# Editing an antibody against a FeoC domain protein

The target is the transcriptional regulator HTH-type FeoC domain-containing protein from Alphaproteobacteria: MILSELKEYLKQHEQVSLRDVAIHFNLSETAAQAMLEHWERKGKLKKLDNASCANVCGHECSSCPMQCSMIYRWTETPES

The starting antibody Fv, with heavy (HC) and light (LC) chains each numbered sequentially: VH: EVQLQESGPGLAKPSQTLSLTCSVTGSSITSGFWNWIRKFPGNKLEYMGYISSSGSTYYNPSLKSQISITRDTSKNHYYLQLNSVTTEDTATYYCARWVRDGDFFDVWGTGTTVTVSS VL: DIVLTQSPASLPVSLGQRATISCRASKSDDPDEVYSIHWYQQKPGQPPKPLIYLDVVLASGVPARFSGSGSGTDFTLNIHPVEEEDAATYYCQHAATIPWTFGGGTKLEIK

All structures and binding effects here are computed predictions, with no experimental measurements behind them.

## The CDR2 loops

Q: Does HC Ser52Asp/LC Ala59Val make this a better binder?

A: Yes, it is predicted to. Neither position, in CDR-H2 and CDR-L2 respectively, holds a steady contact with the target before or after, so contacts don't explain the gain. This mutant becomes the parent sequence.

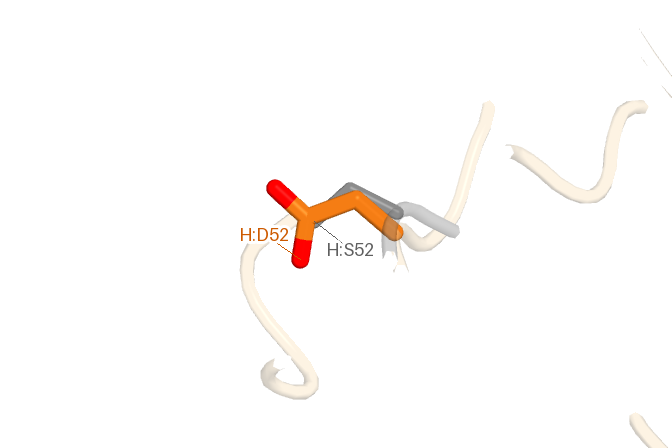
HC Ser52Asp has no target residue near enough to draw; close-ups show old side chains in gray, new ones in orange and target residues in blue. Here and below, any dashes link polar atoms that lie close in one sampled model; the discussion ignores those that don't recur across predictions.

## CDR-H3 and the light-chain loops

Q: Would HC Asp101Gln/LC Ser36Val make binding worse or better?

A: Worse, by prediction. In CDR-H3, HC Asp101 hydrogen-bonds to the side chain and backbone of target Ser28 and rests against Ala31. The longer glutamine also reaches target Asn26 and Leu27 but misses the Ser28 side chain. In CDR-L1, valine trades the serine's hydrogen bond with target His38 for nonpolar contact with Leu3 and His38. HC Arg100 also leaves the target's Phe25 backbone for a salt bridge with Glu5.

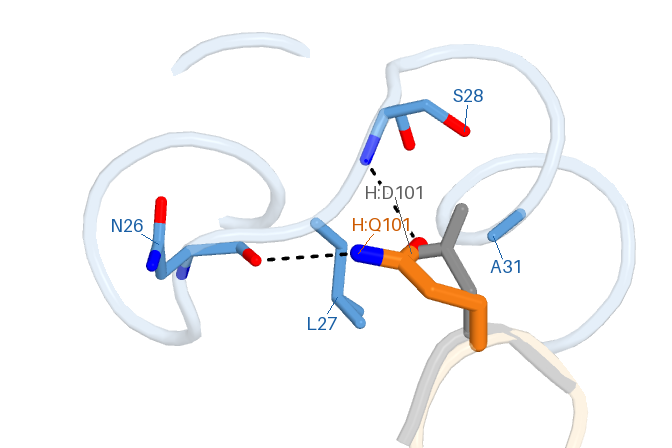
HC Asp101Gln with target Asn26, Leu27, Ser28 and Ala31.

Q: Does LC Tyr35Phe/Ser36Glu show enhanced affinity over the parent sequence?

A: No, predicted affinity is diminished. LC position 35 bonds to target Lys42 through its backbone, which phenylalanine preserves. LC Glu36 loses the bond to target His38 and lies against Leu3, plausibly a poor neighbor for a charge. HC Asp103 also loses touch with target Met35, though HC Arg100 gains a salt bridge to Glu5.

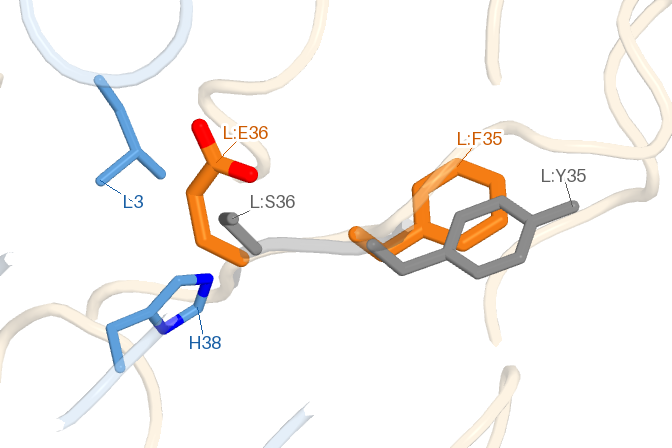
LC Tyr35Phe/Ser36Glu with target Leu3 and His38.

Q: Would HC Arg100Ile/LC Ser36Asp tighten or loosen the grip on the target?

A: Loosen it greatly, in the model. HC Arg100 leans on target Ile2 and hydrogen-bonds to the Phe25 backbone. Isoleucine touches target Ile2 and Leu27, but its side chain cannot hydrogen-bond. LC Asp36 sits against target Leu3 and His38 without the serine's bond. Either edit could be costly.

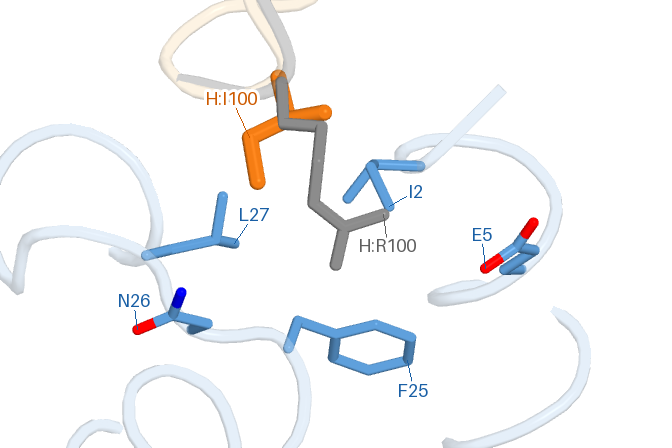
HC Arg100Ile with target Ile2, Glu5, Phe25, Asn26 and Leu27.

Q: Would HC Asp101Gln/LC Val57Asn count as affinity-maturing?

A: No, computed affinity stays about flat. Here HC Gln101 keeps the aspartate's bonds to target Ser28 while adding contacts with Asn26 and Leu27. In CDR-L2, LC Val57 only grazes target Ala34 and Arg41; asparagine settles against Ala34, while LC Leu54 loses contact with target Leu3 and Ala34. Gains and losses may cancel, and the parent sequence stays.

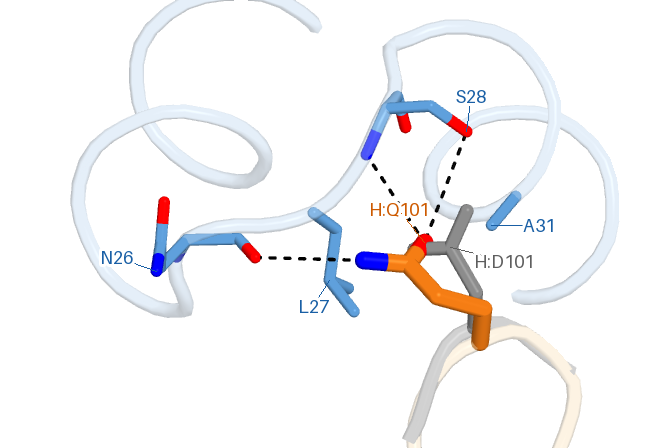
HC Asp101Gln beside target Asn26, Leu27, Ser28 and Ala31.

Q: Does HC Gly32Asp/LC Glu33Ile make this a better binder?

A: Yes, the prediction improves. These CDR-H1 and CDR-L1 positions make no lasting target contact with either the old or the new residues. An effect on loop shape or charge is conceivable, but neither edit can be credited alone. Both carry forward into the new parent sequence.

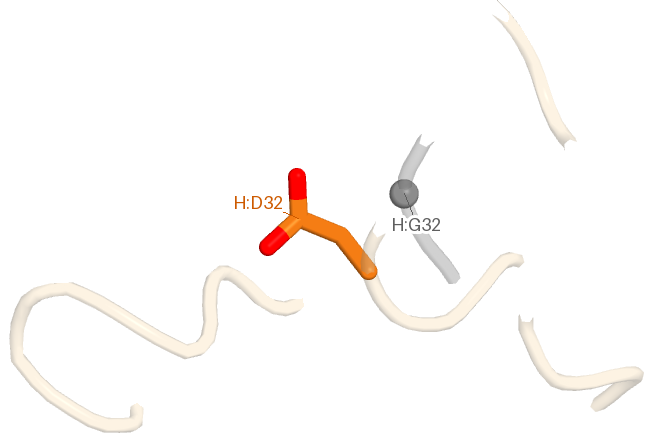
HC Gly32Asp, with no target residue in drawing range.

Q: On this parent sequence, would HC Asp101Gln/LC Ser36Val make binding worse or better?

A: Neither, by prediction. LC Val36 again swaps the bond to target His38 for contact with Leu3 and His38. This time, though, HC Gln101 keeps the target's Ser28 side chain and HC Arg100 keeps the Phe25 backbone, which may explain the milder outcome. HC Asp103 slips off target Met35, and LC Tyr53 off Ala34. The pair is not kept.

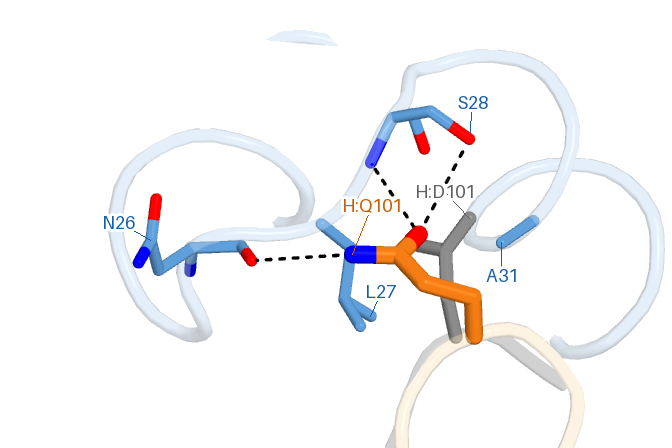
HC Asp101Gln among target Asn26, Leu27, Ser28 and Ala31.

## Around target Lys42 and the N-terminus

Q: Does LC Ser36Gln/Asp55Tyr show enhanced affinity over the parent sequence?

A: No, predicted affinity is sharply diminished. In the parent sequence, LC Ser36 bonds to target His38, and LC Asp55 in CDR-L2 forms a salt bridge with Lys42. Both replacements are bulkier, and tyrosine lacks the negative charge. The mutant cannot be placed reliably on the target, so its contacts are unknown.

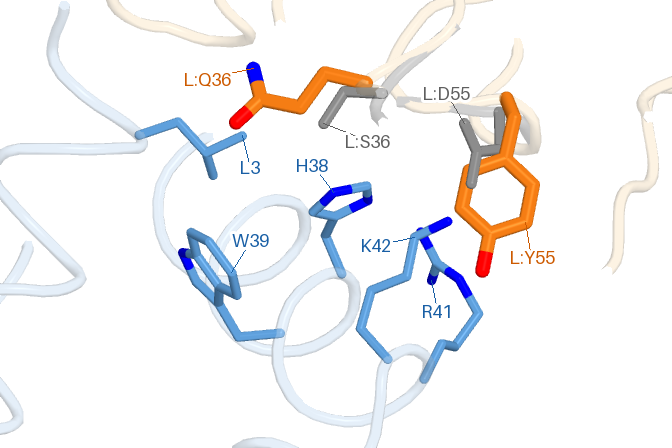
LC Ser36Gln/Asp55Tyr, overlaid on the parent sequence's pose, with target Leu3, His38, Trp39, Arg41 and Lys42.

Q: Would HC Tyr50Asp/Arg100Asp tighten or loosen the grip?

A: It is expected to loosen it severely. HC Tyr50, in CDR-H2, lays its ring against target Met1, while HC Arg100 engages Ile2 and the Phe25 backbone. No dependable binding mode emerges for the mutant. Short, negative side chains probably suit this largely nonpolar patch poorly.

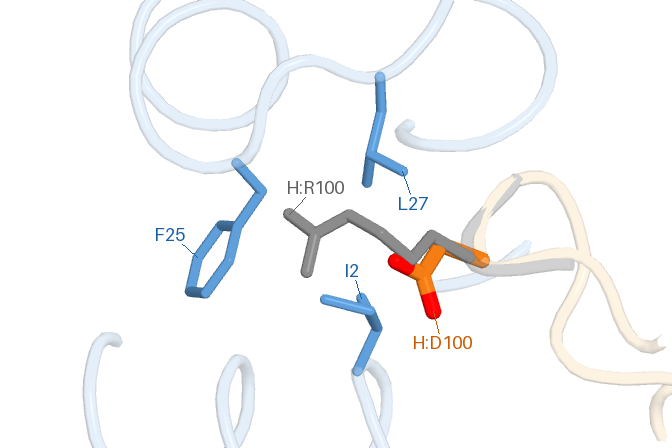
HC Arg100Asp with target Ile2, Phe25 and Leu27.

Q: Would HC Phe33Lys/LC Asp55Asn count as affinity-maturing?

A: No, it badly erodes predicted affinity. HC Phe33, in CDR-H1, is another ring against target Met1, and lysine puts a charge in its place. Asparagine keeps the shape of LC Asp55 but cannot form its salt bridge with target Lys42. The antibody binds in a different orientation, where neither new residue holds a steady contact.

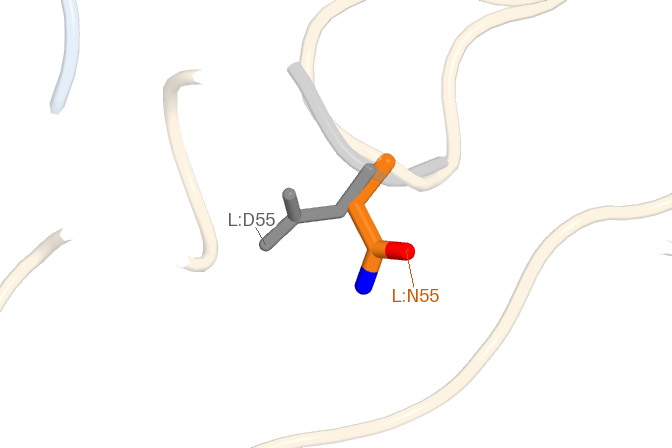
LC Asp55Asn, with the old binder overlaid on the new pose and no target residue near enough to draw.

Q: Does HC Gly102Thr/LC Asp55Phe make this a better binder?

A: No, a far worse one in the model. HC Gly102, in CDR-H3, just brushes target Ala31 and Met35. The mutant docks differently, with threonine against target Met1 and Leu3, and phenylalanine against Thr30 and Ala34. These nonpolar contacts apparently cannot make up for the original arrangement and its salt bridge to target Lys42.

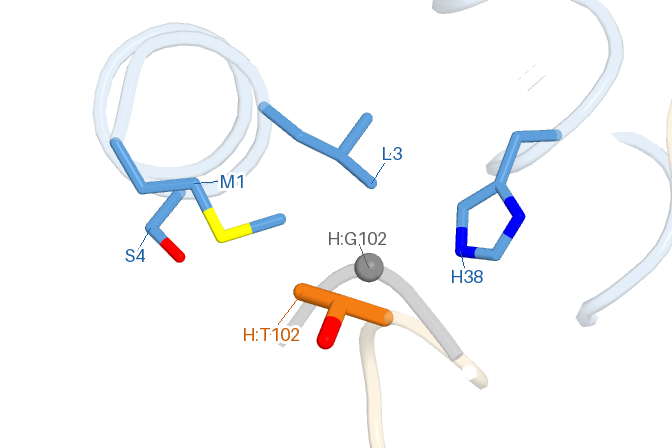
HC Gly102Thr, with the old binder overlaid on the new pose, near target Met1, Leu3, Ser4 and His38.

Q: Would HC Trp98Met/Arg100Thr make binding worse or better?

A: Much worse, by prediction. The smaller side chains give up HC Trp98's contact with target Met1 and HC Arg100's hold on Ile2 and Phe25, finding no stable substitutes. As the pose shifts, HC Asp101 loses target Ser28 and HC Asp103 loses Met35, suggesting that CDR-H3's contacts depend on one another.

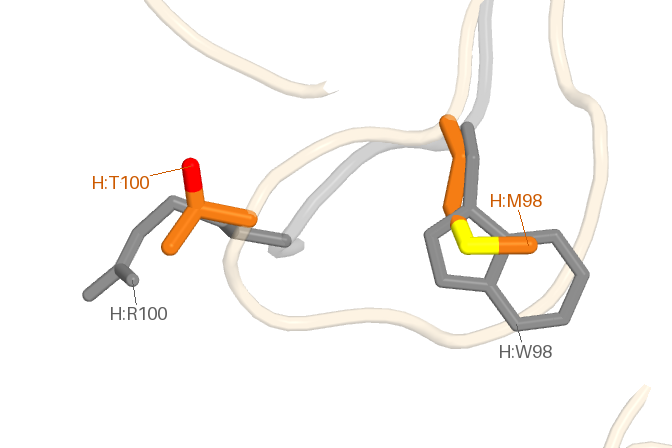
HC Trp98Met/Arg100Thr, with the old binder overlaid on the new pose and no target residue in drawing range.

Q: Does HC Tyr50Phe/LC Asp55Trp show enhanced affinity over the parent sequence?

A: No, computed affinity is greatly diminished, and the pose is uncertain. Phenylalanine retains the kind of ring that meets target Met1, whereas tryptophan replaces the charged partner of target Lys42 with neutral bulk. The LC edit is the likelier cause, since every mutant at that position fares badly, though none tests it alone.

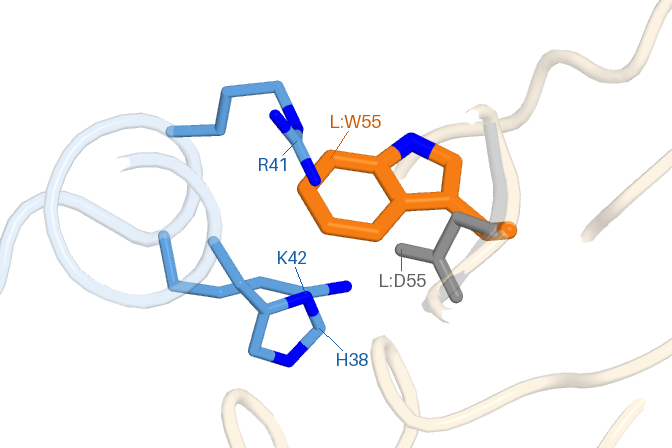
LC Asp55Trp, overlaid on the parent sequence's pose, with target His38, Arg41 and Lys42.

## Across the HC and LC contact surfaces

Q: Would HC Tyr50Trp/LC Tyr35Leu tighten or loosen the grip?

A: Likely neither, according to the model. Tryptophan still supplies a ring against target Met1, and leucine keeps the backbone bond to Lys42. LC Ser36 loses its bond to target His38, which suggests that bond is dispensable. The parent sequence is unchanged.

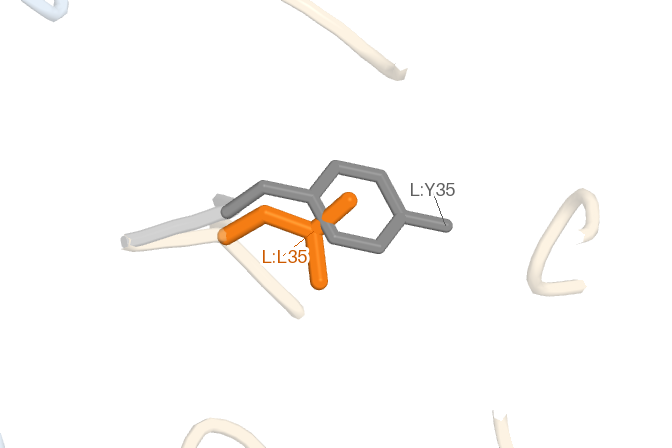
LC Tyr35Leu, with no target residue close enough to show.

Q: Would HC Arg100Met/LC Ser36His count as affinity-maturing?

A: No, predicted affinity erodes steeply, with no trustworthy pose. Methionine offers much of arginine's reach but cannot donate its hydrogen bond to the target's Phe25 backbone. Histidine may also crowd the spot where the small serine meets target His38.

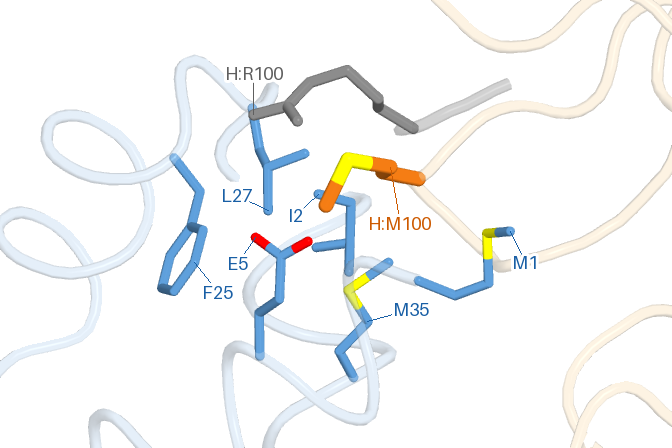
HC Arg100Met, overlaid on the parent sequence's pose, with target Met1, Ile2, Glu5, Phe25, Leu27 and Met35.

Q: Does HC Asp101Gly/Asp103Asn make this a better binder?

A: No, it is predicted to be far worse, and its placement is unresolved. Glycine removes the side chain that reaches target Ser28. HC Asp103 nestles among target Met1, Ile2 and Met35 and hydrogen-bonds to the backbone of Ile2 and Leu3. A carboxylate suits exposed backbone NH groups, and neutral asparagine may serve them less well.

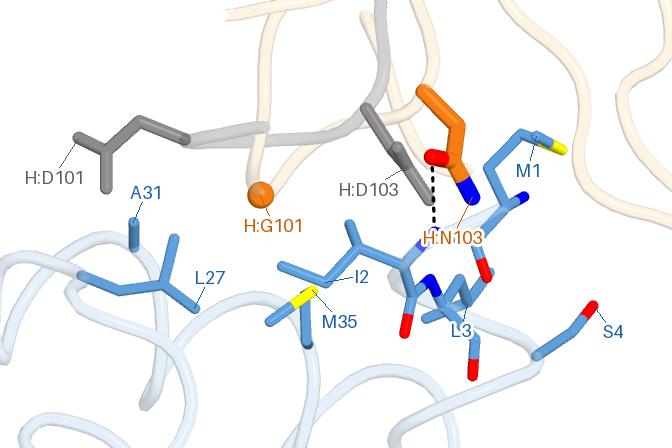
HC Asp101Gly/Asp103Asn with target Met1, Ile2, Leu3, Ser4, Leu27, Ala31 and Met35.

Q: Would HC Tyr50Val/LC Leu54Arg make binding worse or better?

A: Far worse, by prediction, with no convincing pose. Valine removes a ring from beside target Met1. LC Leu54, in CDR-L2, fills a mostly nonpolar patch of target Leu3, Ala34, Met35 and His38, and its backbone bonds to Arg41. Arginine would plausibly force a charge into that patch, near the target's own positive residues.

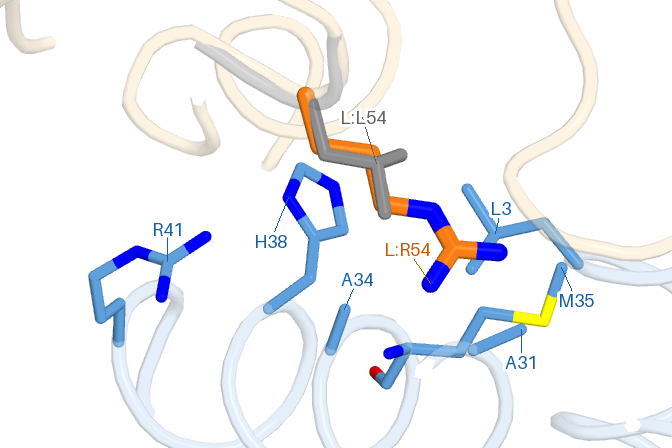
LC Leu54Arg, overlaid on the parent sequence's pose, with target Leu3, Ala31, Ala34, Met35, His38 and Arg41.

## The whole interface

The best design carries HC Gly32Asp/Ser52Asp and LC Glu33Ile/Ala59Val. It is predicted to bind far better than the start, with moderate confidence in the modelled interface.

Its sequence: VH: EVQLQESGPGLAKPSQTLSLTCSVTGSSITSDFWNWIRKFPGNKLEYMGYIDSSGSTYYNPSLKSQISITRDTSKNHYYLQLNSVTTEDTATYYCARWVRDGDFFDVWGTGTTVTVSS VL: DIVLTQSPASLPVSLGQRATISCRASKSDDPDIVYSIHWYQQKPGQPPKPLIYLDVVLVSGVPARFSGSGSGTDFTLNIHPVEEEDAATYYCQHAATIPWTFGGGTKLEIK

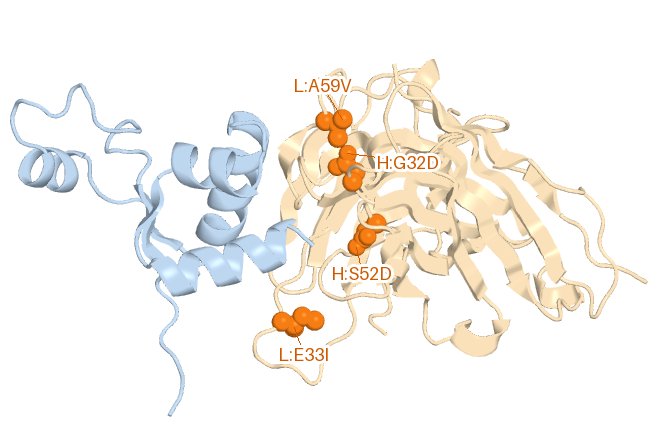
The final complex, with the target in pale blue, the binder in pale orange and side chains that differ from the start as orange spheres.

So what does this target want? Because edits come in pairs, each preference is an inference. Around target Met1, the predictions favor aromatic rings at HC Phe33, Tyr50 and Trp98, with tryptophan tolerated at HC 50. In CDR-H3 they favor HC Arg100 for the target's Phe25 backbone, HC Asp103 for the Ile2 and Leu3 backbone, and a hydrogen-bonding side chain at HC 101 for Ser28, where glutamine can stand in for aspartate.

Along the target's helix from Ala34 to Lys42, they favor nonpolar LC Leu54 and negatively charged LC Asp55, flanked by LC Val34 against target Trp39 and Lys42 and LC Val56 against Arg41. LC 35 bonds through its backbone and accepts leucine, while LC 36 seems best kept small and uncharged.

The predictions argue against replacing HC Arg100, neutralizing LC Asp55, or putting charges against the target's nonpolar patches. They favor preserving this core and exploring the positions around it, since every edit carried forward lies outside steady contact with the target.